# Antibody substitutions against a Pseudomonas PepSY domain-containing protein

Target, a PepSY domain-containing protein from Pseudomonas: MWKLTIFLAALGSANLAFADAQCTRADRSTWQLESIFRSAMKQQGYRITKFRVTPGNCYEIYAFDRSSDRVELYFHPVTFALVKAEPVLRR

Starting antibody Fv, each chain numbered sequentially: VH: EVQLVQSGAEVKKPGASVKVSCKASGYTFTSYYIHWVRQAPGQGLEWIGGIIIYLGDTIYRRKFQGRVTMTADTSTSTVYMELSSLRSEDTAVYYCARQEPPDLLYWGQGTLVTVSS VL: DVQVTQSPSSLSASVGDRVTITCRSSQSQQFLGLKSLVSWYLHKPGKAPQLLIYEISNRASGVPDRFSGSGSGTDFTLTISSLQPEDFATYYCMQSLGNIFTFGQGTKVEIK

Here is the predicted structure of the unmutated complex.
Amino acid sequence: MWKLTIFLAALGSANLAFADAQCTRADRSTWQLESIFRSAMKQQGYRITKFRVTPGNCYEIYAFDRSSDRVELYFHPVTFALVKAEPVLRR
Amino acid sequence: EVQLVQSGAEVKKPGASVKVSCKASGYTFTSYYIHWVRQAPGQGLEWIGGIIIYLGDTIYRRKFQGRVTMTADTSTSTVYMELSSLRSEDTAVYYCARQEPPDLLYWGQGTLVTVSS
Amino acid sequence: DVQVTQSPSSLSASVGDRVTITCRSSQSQQFLGLKSLVSWYLHKPGKAPQLLIYEISNRASGVPDRFSGSGSGTDFTLTISSLQPEDFATYYCMQSLGNIFTFGQGTKVEIK
Repeated sequence: MWKLTIFLAALGSANLAFADAQCTRADRSTWQLESIFRSAMKQQGYRITKFRVTPGNCYEIYAFDRSSDRVELYFHPVTFALVKAEPVLRR
Repeated sequence: EVQLVQSGAEVKKPGASVKVSCKASGYTFTSYYIHWVRQAPGQGLEWIGGIIIYLGDTIYRRKFQGRVTMTADTSTSTVYMELSSLRSEDTAVYYCARQEPPDLLYWGQGTLVTVSS
Repeated sequence: DVQVTQSPSSLSASVGDRVTITCRSSQSQQFLGLKSLVSWYLHKPGKAPQLLIYEISNRASGVPDRFSGSGSGTDFTLTISSLQPEDFATYYCMQSLGNIFTFGQGTKVEIK
């Protein structure tokens, strides 16, 4: 039992909906364009391999950083602040 | 529950360094920024910088660039802020805080650093 | 660096008063698409700062309804609709730009 939110289905999976970072409550019409976000990430040295919008209203990327290490990062879609980072291939 | 517990008060002489610790619990330590904020006597809050542990990335306010170093020990879930070449104006209460989108929701109890000759 | 200025620097008020504090940021630089947001903090001596308002107008968990935030552009306002004894404190706005933060100089709210 691992309910951090009241939205969980009784599936027993860890870190489903409530594991995702919560980035913003701002209306999606106020978000910056994905293309501008991708340009910002490229200038910071990230090479994006996958992009999506999460249930928590984050711009989530899978990317390689400047050291060519794989990262999973969550960004605020209005400010482009880095909200959360997860290891992708840690053992 | 998220908790940030800081090291005890320090007294230092001008020119020395201080290293303040912030032990985190109740969340995935490596995934989020920890920031440092200080308040000198009679002054307002001042952001110093932050670190996101998994990436090893640091951001320092330009005023502190070259004097501040933020590091972490993942085995103890502890962030350190080291401030060098101390001056009397560095006397302040130093806080660590965890960024909770997009703001500083969780704070340590504060650490008084006194710099006097 | 972004400058953030609060007004007033201090004020005296009585329990039950409506208090308004304003925050004005210098024109923020917008590099790489970064945009700023504003939050508000309460700080009492001997205690850690407490988040009151985030993303301009959202109350943090457990913050009473008497606190509200508004604003746009460079001008932002914190309002306390009916001041309570526990509200005498120093209030700070904070501008976030990416993961960089700038606090206003603070507004001390004192008992009249």

All structures and binding effects here are computed estimates that experiments would have to confirm.

## 1. Heavy-chain Tyr54Ile

Is this variant predicted to bind more or less avidly than the starting design?

Result: About equally avidly, so the start stays. Heavy-chain Tyr54, in CDR-H2, rests against target Glu86 and Pro87. Isoleucine keeps both and adds target Ala85, while contacts elsewhere with target Cys23, Ala40 and His76 disappear. The aromatic ring seems dispensable here.

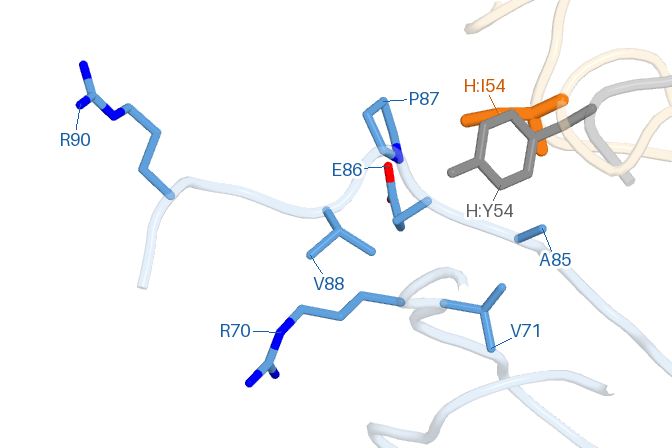
Heavy-chain Tyr54Ile, with the old side chain gray, the new one orange, and target residues including Ala85, Glu86 and Pro87 blue. Throughout, dashed lines are the polar contacts of just the one model drawn; some don't hold up in repeat predictions, and the text doesn't count them.

## 2. Light-chain Lys35Tyr and Asn99Ser

Is weaker or stronger binding predicted for this pair?

Result: Far weaker binding is predicted. Light-chain Lys35 lies against target Gln32, while light-chain Asn99 contacts target Ala81 and Leu82 and hydrogen-bonds to the Leu82 backbone. Serine may be too short for that bond, but the variant cannot be placed reliably, and either substitution could be responsible.

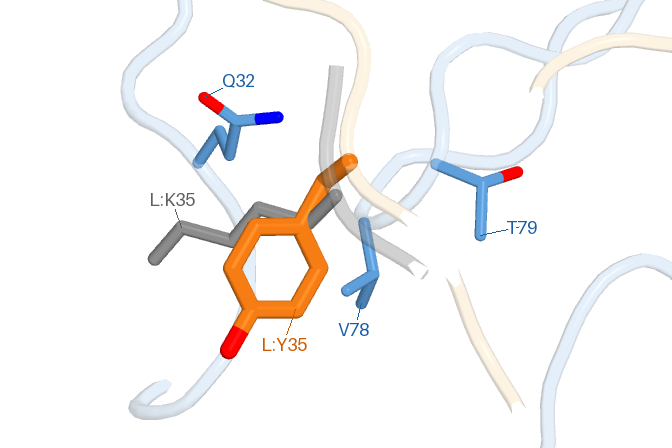
Light-chain Lys35Tyr with target Gln32, Val78 and Thr79.

## 3. Heavy-chain Tyr33Ala and light-chain Asn99Gln

Should these substitutions be adopted or avoided?

Result: Avoided, as predicted binding drops. Both original residues meet target Leu82. Alanine removes a ring that covers this hydrophobic side chain, and glutamine pushes the hydrogen-bonding amide farther out. Either could loosen the fit, though the new geometry is uncertain.

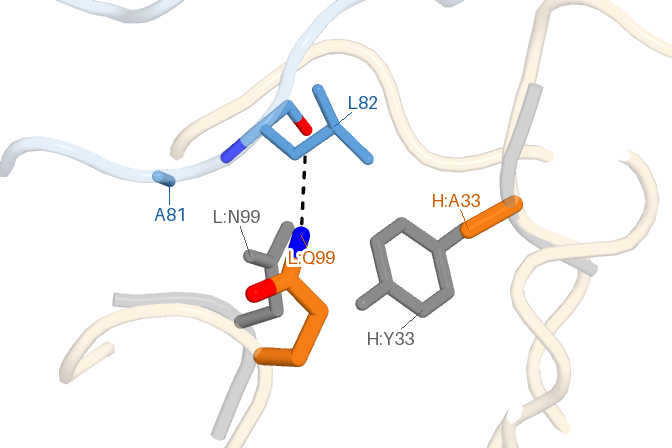
Heavy-chain Tyr33Ala and light-chain Asn99Gln with target Ala81 and Leu82.

## 4. Heavy-chain Tyr32Met and light-chain Glu55Asp

Can you tell whether this variant is modelled to bind more or less avidly?

Result: Much less avidly. Heavy-chain Tyr32 leans on target Lys84, and light-chain Glu55 hydrogen-bonds to target Thr24 and His76. Aspartate keeps the charge but may lack the reach. Without a dependable structure, that remains a guess, and losing the tyrosine could also matter.

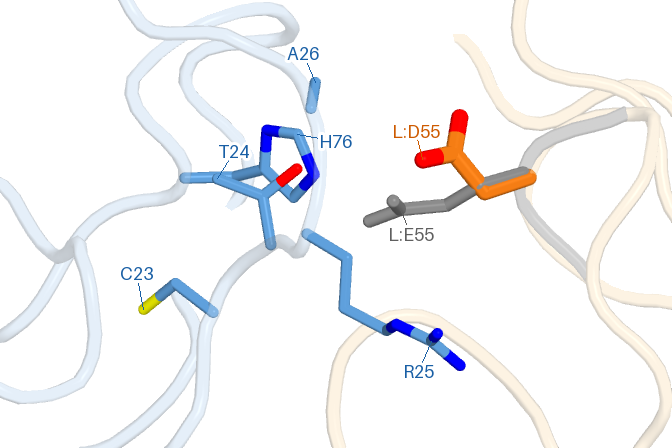
Light-chain Glu55Asp, overlaid on the earlier design's pose, with target Thr24, Arg25 and His76.

## 5. Heavy-chain Ile52Trp

Would one expect tryptophan here to strengthen or weaken binding?

Result: Weaker binding is expected. Heavy-chain Ile52 is another neighbour of target Leu82. Tryptophan is also hydrophobic but much bulkier, so crowding is plausible, although no trustworthy arrangement emerges to show it.

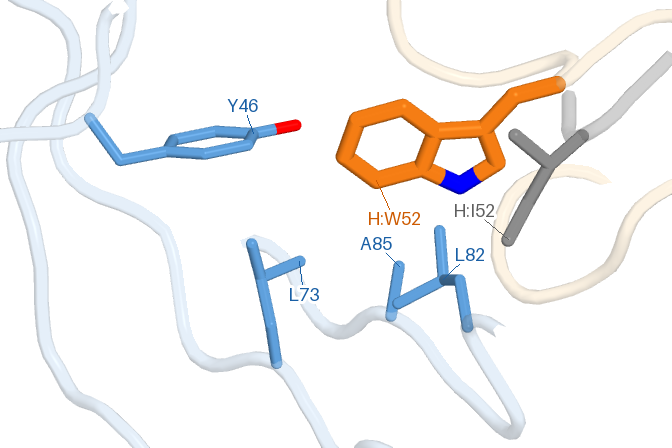
Heavy-chain Ile52Trp with target Tyr46, Leu73, Leu82 and Ala85.

## 6. Heavy-chain Leu55Tyr and light-chain Leu34Tyr

Should these tyrosines be kept or passed over?

Result: Passed over, since computed binding falls. Heavy-chain Leu55 sits against target Leu73 and Ala85, and light-chain Leu34 against target Phe80. A larger ring with a polar tip may fit either nonpolar patch poorly, but where the tyrosines settle is unresolved.

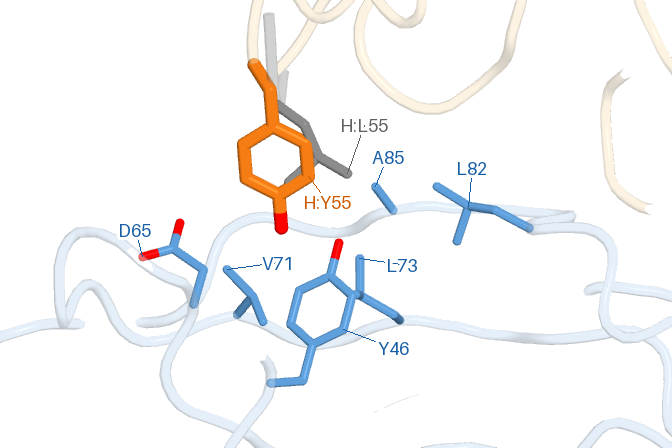
Heavy-chain Leu55Tyr with target Val71, Leu73, Leu82 and Ala85.

## 7. Heavy-chain Tyr54Arg and light-chain Asn99Val

Is this variant predicted to bind more or less avidly than the best design so far?

Result: Far less avidly. Arginine might seem suited to target Glu86, which heavy-chain Tyr54 touches, but valine has no amide to bond with the target Leu82 backbone. The complex is too uncertain to interpret, and the two effects cannot be separated.

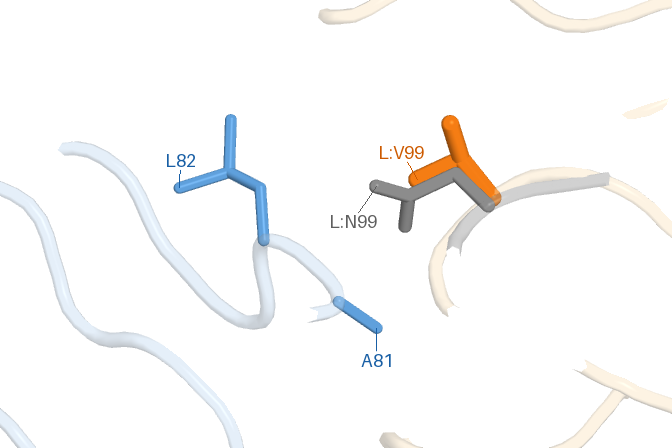
Light-chain Asn99Val, overlaid on the earlier design's pose, with target Ala81 and Leu82.

## 8. Light-chain Leu34Arg

Would one expect a change in binding from a positive charge here?

Result: No, comparable binding is expected, and leucine stays. Its contact with target Phe80 gives way to glancing contacts with target Gln44, Thr79 and Phe80. The antibody shifts, losing contacts with target Cys23, Ala40 and His76. Close hydrophobic packing at this position appears optional.

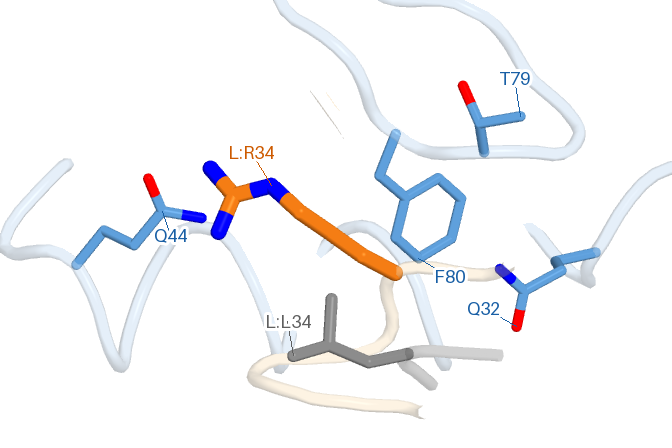
Light-chain Leu34Arg with target Gln44, Thr79 and Phe80.

## 9. Light-chain Gln30Arg

Should this substitution be sought or avoided?

Result: Neither; it is predicted to be neutral and is not kept. Neither side chain touches the target consistently, which probably explains the indifference. Nearby, light-chain Lys35 gains contact with target Val78, and light-chain Leu32 loses target Ala40.

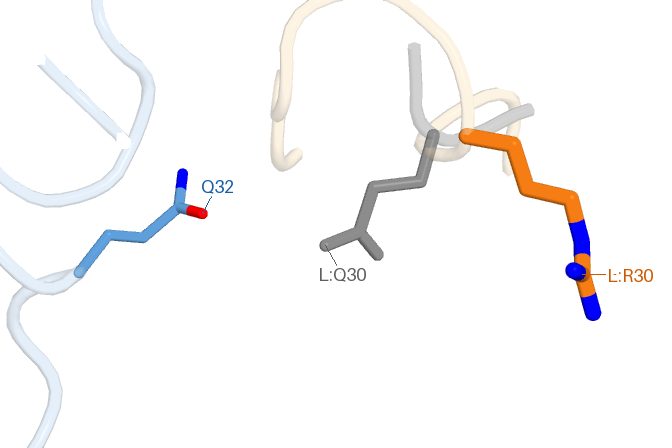
Light-chain Gln30Arg with target Gln32.

## 10. Heavy-chain Ile52Leu and light-chain Asn99Thr

Would you say this variant binds more or less avidly?

Result: Less avidly, by prediction. Both substitutions look mild, yet both reshape the surroundings of target Leu82. Leucine moves a branch point, and threonine replaces the hydrogen-bonding amide with a shorter, hydroxyl-bearing side chain. Exact shape may matter here, though the variant's own contacts remain unclear.

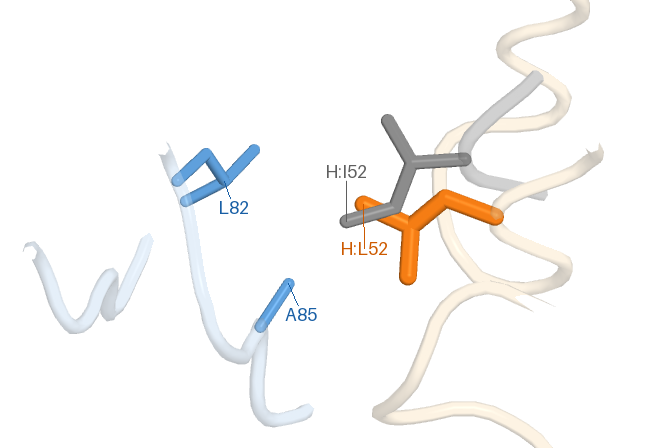
Heavy-chain Ile52Leu with target Leu82 and Ala85.

## 11. Light-chain Glu55Ile

Would one expect better or poorer binding with isoleucine?

Result: Far poorer binding is predicted. Isoleucine cannot reproduce glutamate's hydrogen bonds to target Thr24 and His76, and it offers a nonpolar group to a polar site. That explanation is inferred, as no reliable binding mode appears, but this time the loss traces to a single substitution.

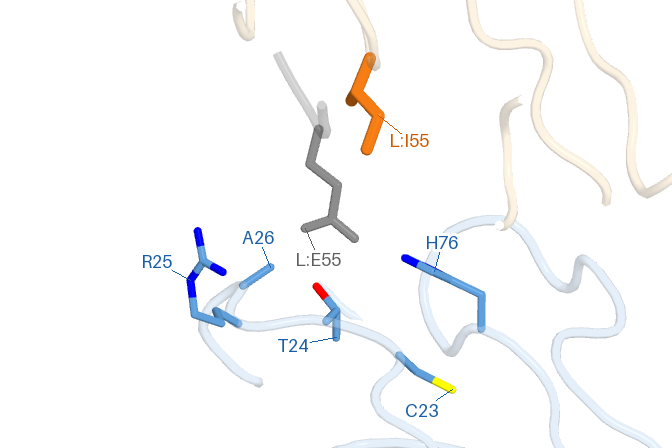
Light-chain Glu55Ile with target Thr24, Arg25 and His76.

## 12. Heavy-chain Tyr54Leu and Pro102Ala

Should this pair be adopted or avoided?

Result: Adopted; predicted binding rises greatly, making this the best design so far. Heavy-chain Leu54 adds target Ala85 to tyrosine's contacts with Glu86 and Pro87, while heavy-chain Ala102 only grazes target His76, where proline rested.

Elsewhere, heavy-chain Gln99 gains a hydrogen bond to the target Leu82 backbone, and light-chain Gly98 bonds backbone to backbone with target Thr79. Light-chain Tyr54 settles against target Arg25, while light-chain Leu32 loosens from target Gln43. Isoleucine at heavy-chain 54 reaches the same residues as leucine without benefit, so removing proline may let CDR-H3 seat better, but neither substitution is tested alone.

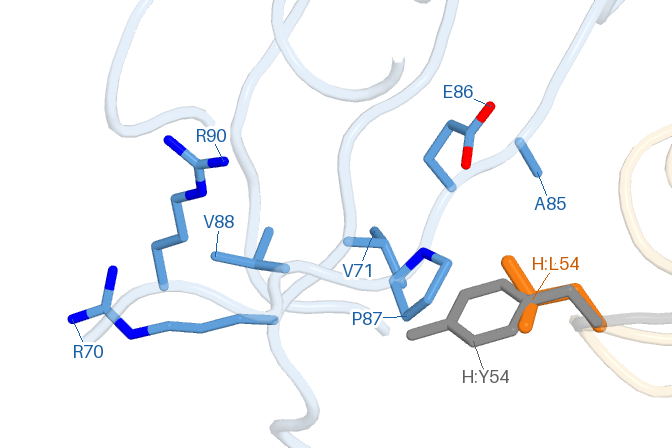
Heavy-chain Tyr54Leu with target Ala85, Glu86 and Pro87.

## 13. Light-chain Leu32Tyr

Is this variant modelled to bind more or less avidly than the best design so far?

Result: Much more avidly, and the substitution is carried forward. Leucine only brushes Ala40 and Gln43 on the target's helix, whereas tyrosine lies against Gln43. Its longer, flat side chain probably spans the gap and suits this partly polar surface.

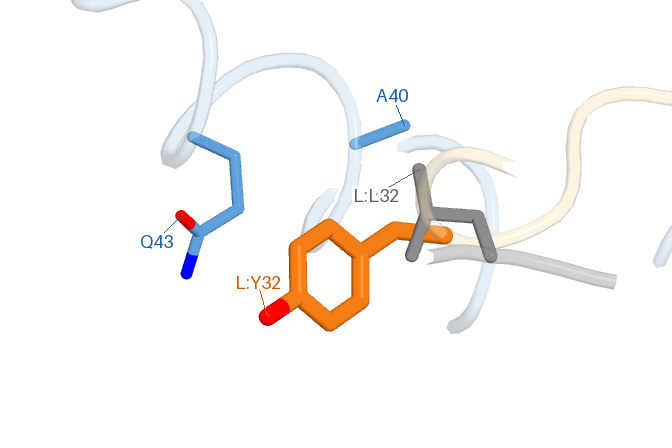
Light-chain Leu32Tyr with target Ala40 and Gln43.

## 14. Heavy-chain Pro101Ser and light-chain Leu34Gly

Would one expect these smaller residues to weaken or strengthen binding?

Result: Stronger binding is expected, and both are kept. Proline contacts target Gln22, Cys23 and Val83; serine concentrates on Cys23 and hydrogen-bonds to its backbone. Glycine gives up leucine's close contact with target Phe80 and merely skims the surface, while neighbouring light-chain Lys35 gains a backbone hydrogen bond with target Val78. The new bonds may outweigh the lost packing, though each substitution's share is unknown.

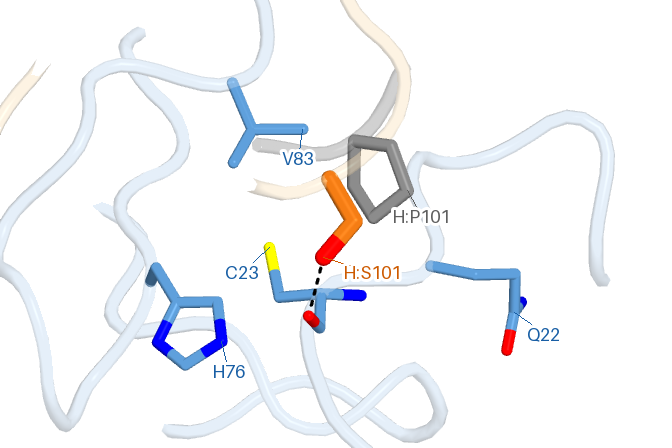
Heavy-chain Pro101Ser with target Gln22, Cys23, His76 and Val83.

## 15. Light-chain Tyr32Asp and Gly34Ser

Should these substitutions be sought or avoided?

Result: Neither; computed binding is about the same, so the best design so far stands. Light-chain Tyr32 by now contacts target Ala40, Gln43 and Gln44, of which aspartate retains only Ala40. Serine sits more snugly than glycine against target Thr79 and Phe80. That gain may offset the loss, so tyrosine does not appear indispensable.

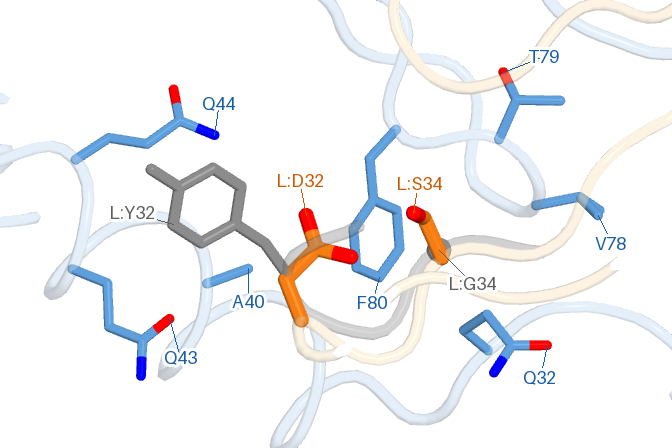
Light-chain Tyr32Asp and Gly34Ser with target Ala40, Gln43, Gln44, Thr79 and Phe80.

## 16. Light-chain Asn99Trp

Can you tell whether this variant is predicted to bind more or less avidly?

Result: Far less avidly, so asparagine stays. Tryptophan contacts target Gln44 instead of Ala81 and Leu82, and the bond to the Leu82 backbone disappears. Heavy-chain Ile52 also loses target Leu82, and light-chain Gly33 loses its hydrogen bond to target Gln32. The ring seems too large for asparagine's place.

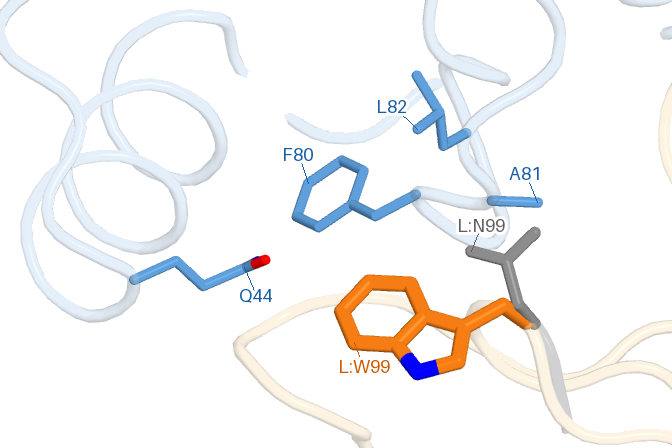
Light-chain Asn99Trp with target Gln44, Phe80, Ala81 and Leu82.

## What this target wants from a binder

The best design overall is variant 14, predicted to bind far better than the start. It carries heavy-chain Tyr54Leu, Pro101Ser and Pro102Ala, with light-chain Leu32Tyr and Leu34Gly.

Final sequence: VH: EVQLVQSGAEVKKPGASVKVSCKASGYTFTSYYIHWVRQAPGQGLEWIGGIIILLGDTIYRRKFQGRVTMTADTSTSTVYMELSSLRSEDTAVYYCARQESADLLYWGQGTLVTVSS VL: DVQVTQSPSSLSASVGDRVTITCRSSQSQQFYGGKSLVSWYLHKPGKAPQLLIYEISNRASGVPDRFSGSGSGTDFTLTISSLQPEDFATYYCMQSLGNIFTFGQGTKVEIK

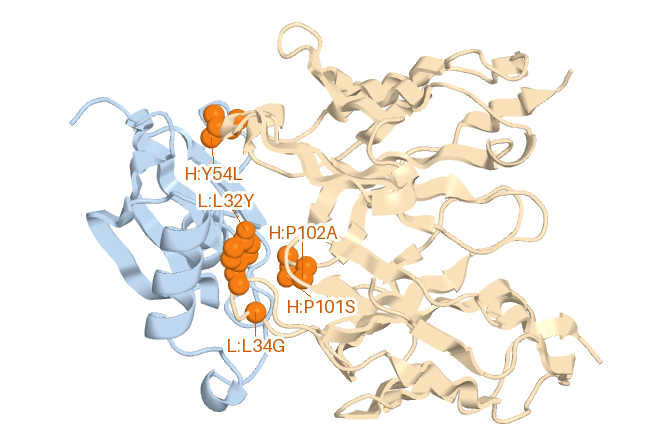
The final complex, with the target pale blue, the binder pale orange and side chains that differ from the start as orange spheres.

The predictions favor a close fit around target Leu82, supplied by heavy-chain Tyr33 and Ile52, with hydrogen bonds to its backbone from heavy-chain Gln99 and light-chain Asn99. They also favor glutamate at light-chain 55, reaching target Thr24 and His76.

Around these anchors, the favored combination has leucines at heavy-chain 54 and 55 against the target's strands, and tyrosine at light-chain 32 against its helix. Small residues at heavy-chain 101 and 102 and light-chain 34 accompany extra backbone hydrogen bonds, although that evidence comes from paired substitutions.

The predictions argue against tryptophan at heavy-chain 52, a nonpolar residue at light-chain 55, and replacing light-chain Asn99. Every variant lacking that asparagine fares worse, though only tryptophan is tested alone.